# Fitting a Nanobody to a Bacteroidota PIN Domain

An arginine on a loop of the target, a PIN domain-containing protein from an unclassified Bacteroidota bacterium, was the hub of the modelled site, approached by polar and hydrophobic nanobody side chains alike. Nearby lay nonpolar helix surfaces and a pair of lysines. None of these nanobodies was made or assayed, so every structure and every effect on binding is a prediction.

Target sequence: MKLLLDTQAFIWFSENDKSLSQKIKNEIEDTDNLIMVSIASLWEMTIKMGLGKLKLSCDIEKMIEKLYQNGFELLTILPDHLIKLSTLNLFHRNPFDRIIISQGLYENIRIISSDPIFDEYGVRRVWY

Starting nanobody: QVQLVESGGGVVQAGGSLRLSCAASGSTFIILLGAWYRQAPGNVRRLVAAIEAGLGVTNYEDSVRGRFTISRDNAENTVSLQMNSLKPEDTAIYYCNVFAAVRLEEDDVDSWGQGTQVTVSS

Here is the predicted structure of the unmutated complex.
């Protein structure tokens, strides 16, 4: 099964944060699942670390290493993702989330996210 | 904090043009999304146009598509709305909205202008 992490889920998994349930961690670690992280998440993290808003145990280069070491696939932004984004109702304002949502809708991929606002967009959100 | 200063509202004849401008200032910040909303008398505030920072992807209400253009000025931290072919139905209070990442603030900041009146007369 293909699963796209939102930014917060990627951070929590990478930091071994208890905010992720063991059930979600098991889904992410299941080798039958293809786990993806959007380039939009790395973009958001880079901006917020540079502003001092986000403090992680390591820098962005190490976070990218962790992404590949965990066997995660980096999902780049395609023109069709931007076309999809241009049609989304503005249910909330975070543009990185909205890019991730557009990718999930266009690619027909489930999204692991704790944020119920994702449901307003009609994505298949996974959180338990 | 991010403070917004709106300008460009006023009275114009149908078919005319106006340009609204919204200048953002404050602590070190990055605009993530800029938007214009409007509220006609007796109605709720509704999205008119939005522009997402970085890639510049825009979103427009159907009734303004092709007539209005939202843009962002790289140099001045401004969000502008060029309004062409104005109709009496465009009469409303227009509100600037900026969603920003602010240095050292844990949460992103959602800021609103106080509104500027646009009146389109026949």
């Amino acid at each position: 099964m293909k699963l796209l992490l939102d930014t917060q889920a990627f951070i929590w998994f990478s930091e071994n944060d208890k905010s992720l349930s063991q059930k979600i961690k098991n889904e992410i670690e299941d080798t039958d699942n293809l786990i993806m992280v959007s380039i939009a998440s790395l973009w958001e993290m880079t901006i917020k670390m540079g502003l001092g808003k986000l403090k992680l145990s390591c820098d962005i280069e190490k976070m990218i290493e962790k992404l590949y070491q965990n066997g995660f696939e980096l999902l780049t932004i395609l023109p069709d993702h931007l076309i999809k984004l241009s049609t989304l109702n503005l249910f909330h304002r975070n543009p990185f989330d909205r890019i991730i949502i557009s990718q999930g809708l266009y690619e027909n991929i489930r999204i692991i996210s704790s944020d119920p606002i994702f449901d307003e967009y009609g994505v298949r959100r996974v959180w338990y | 904090q991010v403070q917004l200063v709106e300008s460009g509202g006023g009275v114009v004849q149908a078919g005319g043009s106006l340009r609204l401008s919204c200048a953002a200032s404050g602590s070190t910040f990055i605009i993530l999304l800029g938007a214009w909303y409007r509220q006609a008398p007796g109605n709720v505030r509704r999205l008119v146009a939005a522009i997402e920072a970085g890639l510049g992807v825009t979103n427009y209400e159907d009734s303004v598509r092709g007539r209005f253009t939202i843009s962002r000025d790289n140099a001045e931290n401004t969000v502008s709305l060029q309004m062409n072919s104005l109709k009496p139905e465009d009469t409303a209070i227009y509100y600037c909205n900026v969603f920003a990442a602010v240095r050292l603030e844990e949460d992103d900041v959602d800021s609103w202008g106080q509104g500027t009146q646009v009146t389109v007369s026949s």

Residues are numbered sequentially along each chain, without an antibody numbering scheme. The arginine was the target's Arg93. Each mutant was built from the best design so far and compared with it.

## 1. Ala101 to Met and Asp108 to Tyr

Both mutations fell in the nanobody's CDR3 loop. Ala101 rested against the target's Lys53, while Asp108 formed salt bridges with Lys48 and Lys53, close to the like-charged Glu44.

Predicted affinity was lower, and the pair was dropped. Met101 lay against the target's Ile47, Lys48 and Leu51, and Tyr108 hydrogen-bonded to Glu44 and Lys48. The salt bridges were gone, however, as was a backbone hydrogen bond from the nanobody's Leu104 to Leu51. These losses may have outweighed the new contacts, though neither mutation could be blamed individually.

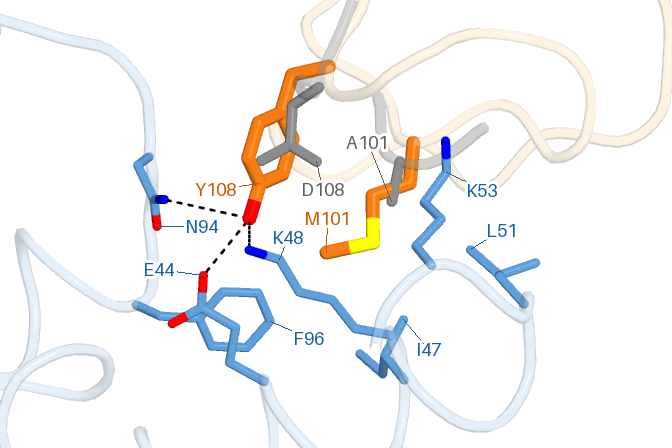
Ala101 to Met and Asp108 to Tyr near the target's Glu44, Ile47, Lys48, Leu51 and Lys53, with old side chains gray, new ones orange and target residues blue. Only one of the repeated predictions is pictured each time, with dashes for its possible hydrogen bonds; only those that persist from model to model count as bonds in the text.

## 2. Phe99 to Glu

Phe99, in CDR3, laid its ring against the target's Arg93, Asn94 and Pro95. Glutamate there was predicted to destabilize the complex greatly, and the mutant was discarded.

No reliable binding arrangement emerged. An acid might seem a natural partner for arginine, but this position probably needed a broad, flat surface to cover the proline and the adjoining loop.

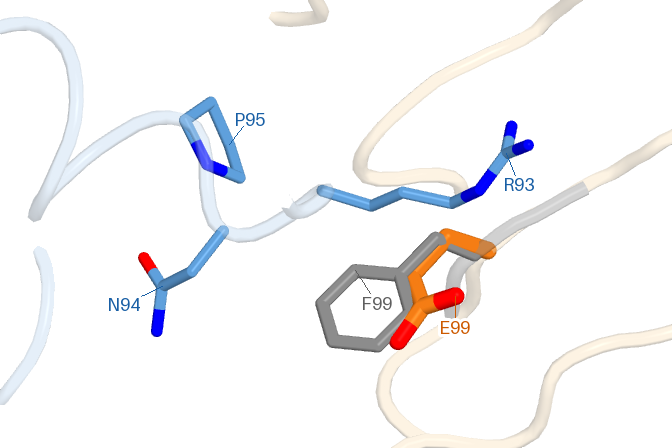
Phe99 to Glu beside the target's Arg93, Asn94 and Pro95.

## 3. Glu52 to Asp

In CDR2, Glu52 touched the target's Leu85 and Pro95 and formed a salt bridge with Arg98. Shortening it to aspartate left predicted affinity about the same, so glutamate stayed.

Asp52 only grazed Leu85 and Pro95 and lost the salt bridge. Elsewhere, the nanobody's Leu55 gained contact with the target's Ile99, while Leu33 lost contact with Arg93. The salt bridge was apparently dispensable.

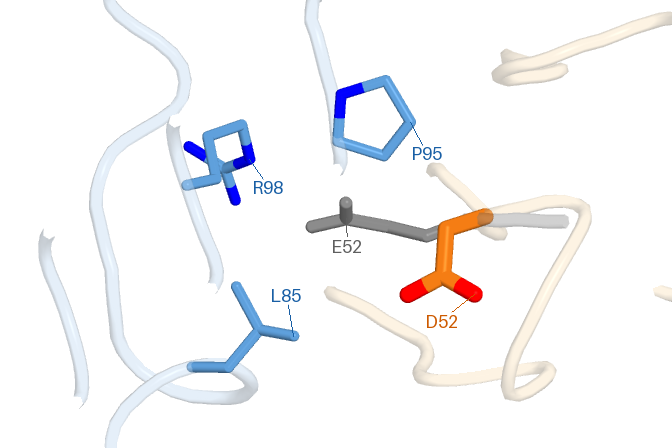
Glu52 to Asp with the target's Leu85, Pro95 and Arg98.

## 4. Asp108 to His

This mutation changed only the CDR3 aspartate that paired with the target's Lys48 and Lys53. Predicted affinity fell sharply, and Asp108 was retained.

The mutant could not be placed on the target with confidence. Histidine is bulkier and mostly neutral, so it probably could not replace a negative charge between lysines. The earlier tyrosine mutant fitted that reading, although its penalty was smaller and it carried a second mutation.

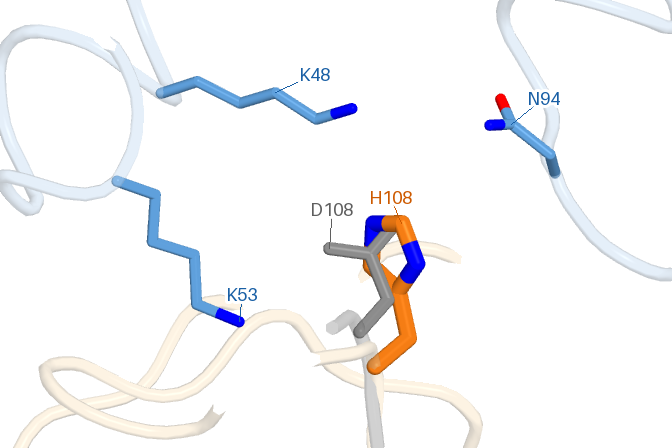
Asp108 to His near the target's Lys48, Lys53 and Asn94.

## 5. Leu33 to Pro

Leu33 of CDR1 leaned on the target's Leu90 and Arg93. Proline in its place was predicted to destabilize the complex severely and was not kept.

The modelled placement was too uncertain to yield contacts. Proline has less reach than leucine, restricts the backbone and lacks an amide hydrogen, so it may have both removed packing and distorted CDR1.

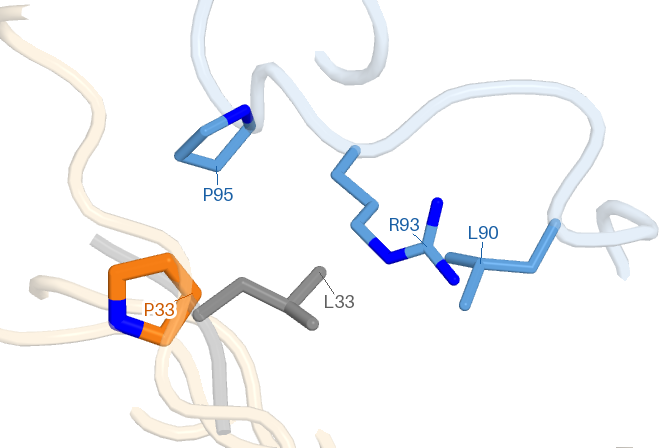
Leu33 to Pro, laid onto the earlier design's pose, with the target's Leu90, Arg93 and Pro95.

## 6. Gly34 to Leu and Ala101 to Ser

Gly34 in CDR1 had no consistent contact with the target, and Ala101 in CDR3 touched the target's Lys53. Together the mutations had essentially no effect on predicted affinity, and neither was carried forward.

Leu34 also made no lasting contact, while Ser101 hydrogen-bonded to Lys53. The nanobody's Ile30 picked up the target's Ile47, but Asn97 stopped packing against Arg93. A hydrogen bond to a flexible lysine often adds little, because it replaces bonds to water.

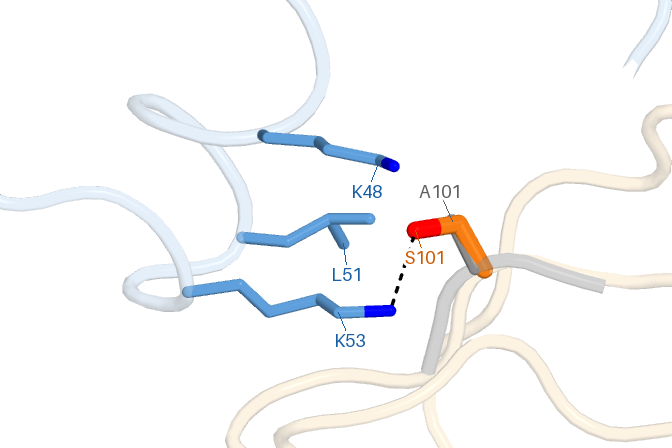
Ala101 to Ser beside the target's Lys48, Leu51 and Lys53.

## 7. Asn59 to His

Asn59, in CDR2, hydrogen-bonded to the backbone of the target's Ser86 and Leu88. With histidine, the predicted stability of the complex hardly moved, and asparagine remained.

His59 sat against Ser86 and hydrogen-bonded to the target's Arg98 instead. The nanobody's Ile30 again reached Ile47, while Val57 lost Leu82 and Asn97 lost its packing on Arg93. One set of contacts seemed to have been traded for another of similar worth.

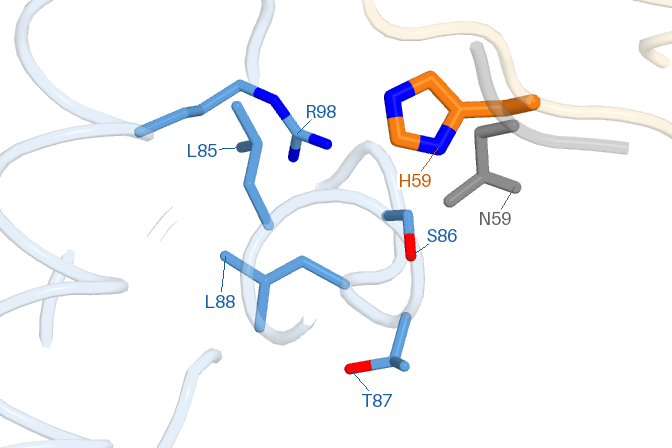
Asn59 to His among the target's Leu85, Ser86, Thr87, Leu88 and Arg98.

## 8. Thr58 to Glu and Phe99 to Tyr

Thr58 in CDR2 only brushed the target's Ser86, whereas Phe99 in CDR3 covered Arg93, Asn94 and Pro95. The pair was predicted to stabilize the complex, and this mutant became the best design so far.

Glu58 remained marginal, and Tyr99 touched the same target residues as phenylalanine had. Tyrosine preserved the ring while adding a polar edge, and glutamate might have complemented the site's positive charges from a distance. The contacts did not explain the gain or show which mutation supplied it.

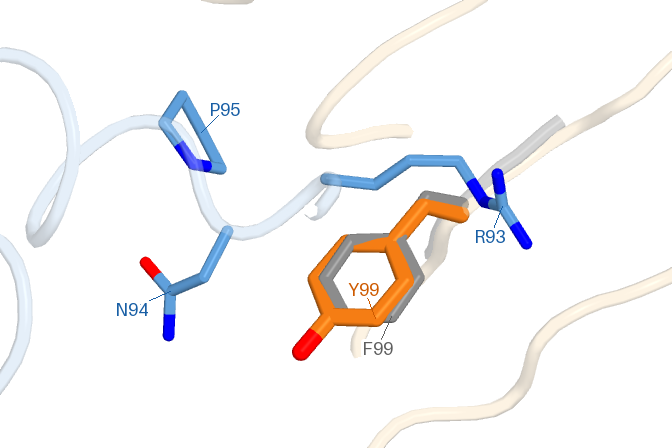
Phe99 to Tyr against the target's Arg93, Asn94 and Pro95.

## 9. Tyr99 to Gln

The newly installed CDR3 tyrosine, lying over the target's Arg93, Asn94 and Pro95, was exchanged for glutamine. Predicted affinity was much lower, so Tyr99 stayed.

No trustworthy model of the complex resulted. Neutral glutamine had now fared like charged glutamate, suggesting that the trouble in both cases was loss of the aromatic ring.

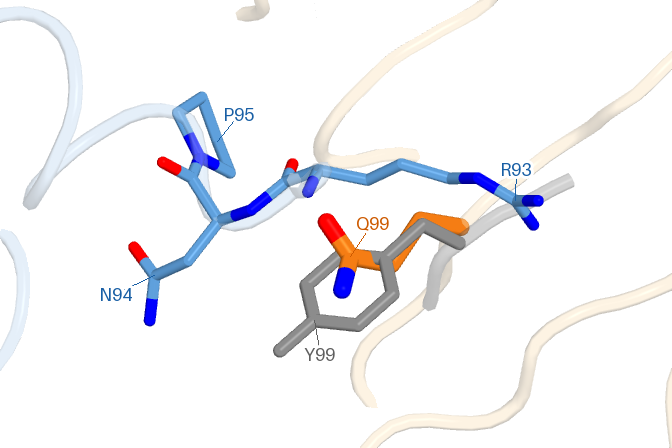
Tyr99 to Gln with the target's Arg93, Asn94 and Pro95.

## 10. Ile31 to Leu

Ile31 lay in CDR1 and had no regular contact with the target. Changing it to leucine gave higher predicted affinity, and the mutation joined Glu58 and Tyr99 in the best design so far.

Leu31 made no regular contact either, but the nanobody's Ala50, in CDR2, now touched the target's Leu90. Moving the side chain's branch point away from the backbone may have let the loops settle differently, an indirect explanation that remained tentative.

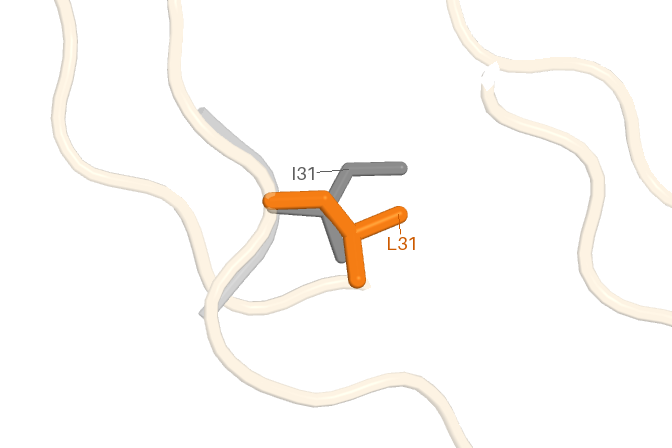
Ile31 to Leu, with no target residue close enough to be drawn.

## 11. Glu52 to Gln and Tyr99 to Phe

By this stage, Glu52 in CDR2 touched only the target's Pro95, while Tyr99 in CDR3 still spanned Arg93, Asn94 and Pro95. The two mutations were predicted to destabilize the complex and were set aside.

Gln52 contacted Leu85 and Pro95 and hydrogen-bonded to Arg98, but Phe99 retained only Arg93. The nanobody's Ala50 lost Leu90, and Asn97 no longer packed against Arg93. Looser coverage of this target loop could have explained the decline. That was consistent with a preference for tyrosine, but the loss of charge at position 52 could also have contributed.

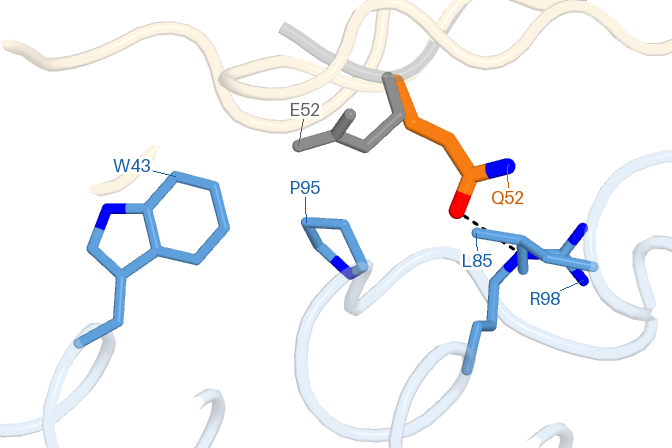
Glu52 to Gln near the target's Trp43, Leu85, Pro95 and Arg98.

## 12. Ile30 to Val and Asp107 to Glu

Ile30 in CDR1 nestled against the target's Ile47 and Leu51, and Asp107 in CDR3 hydrogen-bonded through its backbone to Lys53. The mutant was about level in predicted affinity and was not adopted.

Val30 and Glu107 preserved those contacts. Valine, though smaller, was evidently still long enough to reach the hydrophobic helix surface.

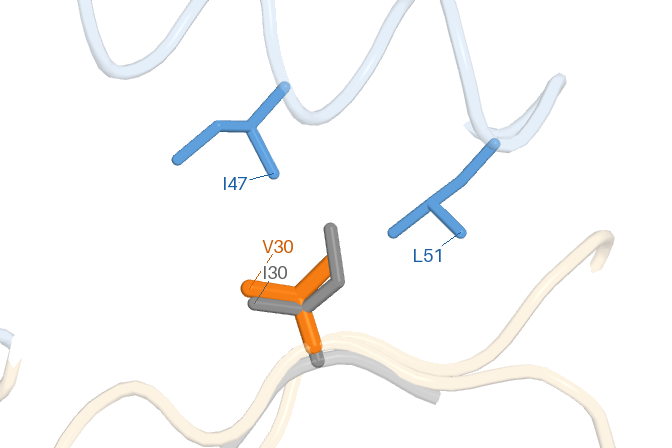
Ile30 to Val beside the target's Ile47 and Leu51.

## 13. Asp107 to Glu

Here the CDR3 aspartate, whose backbone bonded to the target's Lys53, was lengthened on its own. Predicted affinity was again effectively unchanged, and Asp107 stayed.

The hydrogen bond survived, as expected for a contact made by the main chain. The result also implied that the valine in the previous mutant had been roughly neutral, with no opposing effects cancelling out.

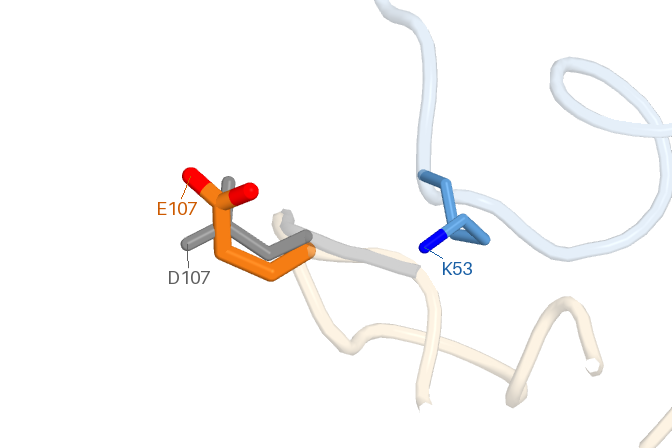
Asp107 to Glu next to the target's Lys53.

## 14. Leu104 to Gly

Leu104 in CDR3 shared a backbone-to-backbone hydrogen bond with the target's Leu51 and rested on Gly52. Removing its side chain was predicted neither to stabilize nor to destabilize the complex appreciably, and leucine was kept.

Gly104 lost both interactions and only skimmed Leu51. This part of the loop probably contributed little, which also made the same lost hydrogen bond a less likely cause of the first mutant's decline.

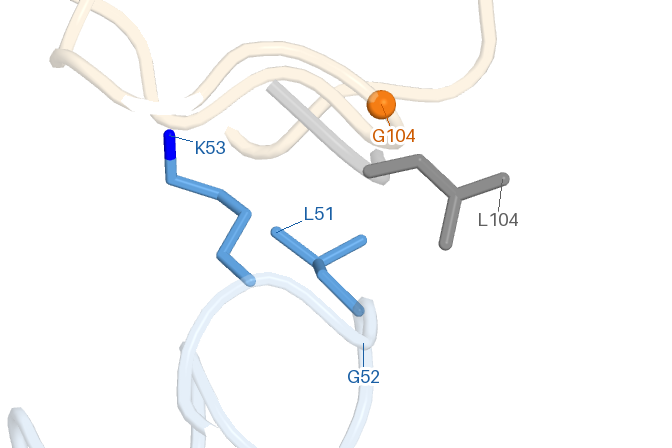
Leu104 to Gly with the target's Leu51, Gly52 and Lys53.

## 15. Leu32 to Ala

Leu32 of CDR1 pressed against the target's Pro95 and Phe96. Trimming it to alanine brought a large drop in predicted affinity, so the mutation was rejected.

The mutant had no dependable bound position. A methyl group probably could not fill the space against those rings, suggesting that this leucine, unlike Leu104, served as a hydrophobic anchor.

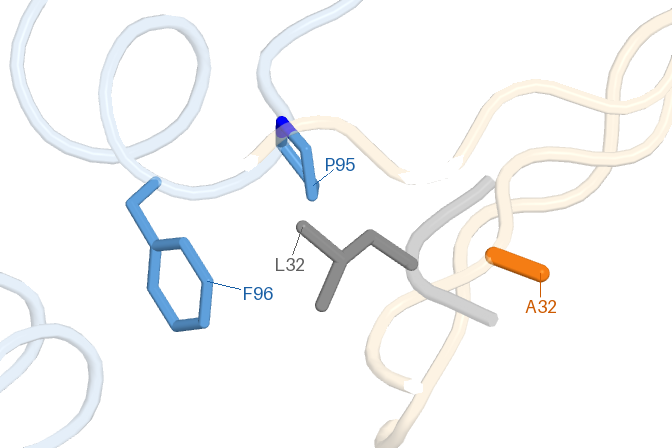
Leu32 to Ala beside the target's Pro95 and Phe96.

## What the target wanted

The best design overall was mutant 10, carrying Ile31 to Leu, Thr58 to Glu and Phe99 to Tyr. Its predicted affinity was far higher than the starting nanobody's, although the interface was modelled with only moderate confidence.

Final nanobody: QVQLVESGGGVVQAGGSLRLSCAASGSTFILLLGAWYRQAPGNVRRLVAAIEAGLGVENYEDSVRGRFTISRDNAENTVSLQMNSLKPEDTAIYYCNVYAAVRLEEDDVDSWGQGTQVTVSS

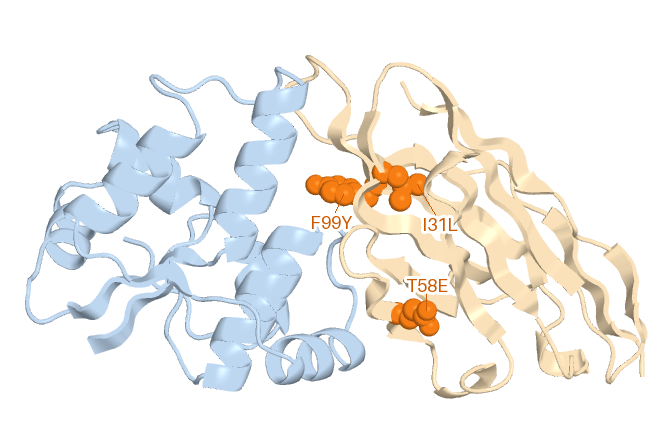
The whole final complex, with the target pale blue, the nanobody pale orange and side chains that differ from the start shown as orange spheres.

The predictions favored firm coverage of the target's stretch from Arg93 to Phe96. On the nanobody, that meant an aromatic ring at position 99, a sizeable hydrophobic side chain at 32 and leucine over proline at 33. Tyr37, Asn97 and Asp110 supplied polar partners for Arg93 but were never varied. A second anchor appeared to be the nanobody's Asp108, facing the target's Lys48 and Lys53.

Leu31 was favored despite lying outside the direct contacts, and Glu58 and Tyr99 were favored as a pair. Positions 30, 52, 59, 104 and 107 each tolerated a substitution without predicted gain. The changes to avoid, by these predictions, were replacing the ring at 99 with a flexible polar side chain, shrinking Leu32, putting proline at 33 and giving up the acid at 108.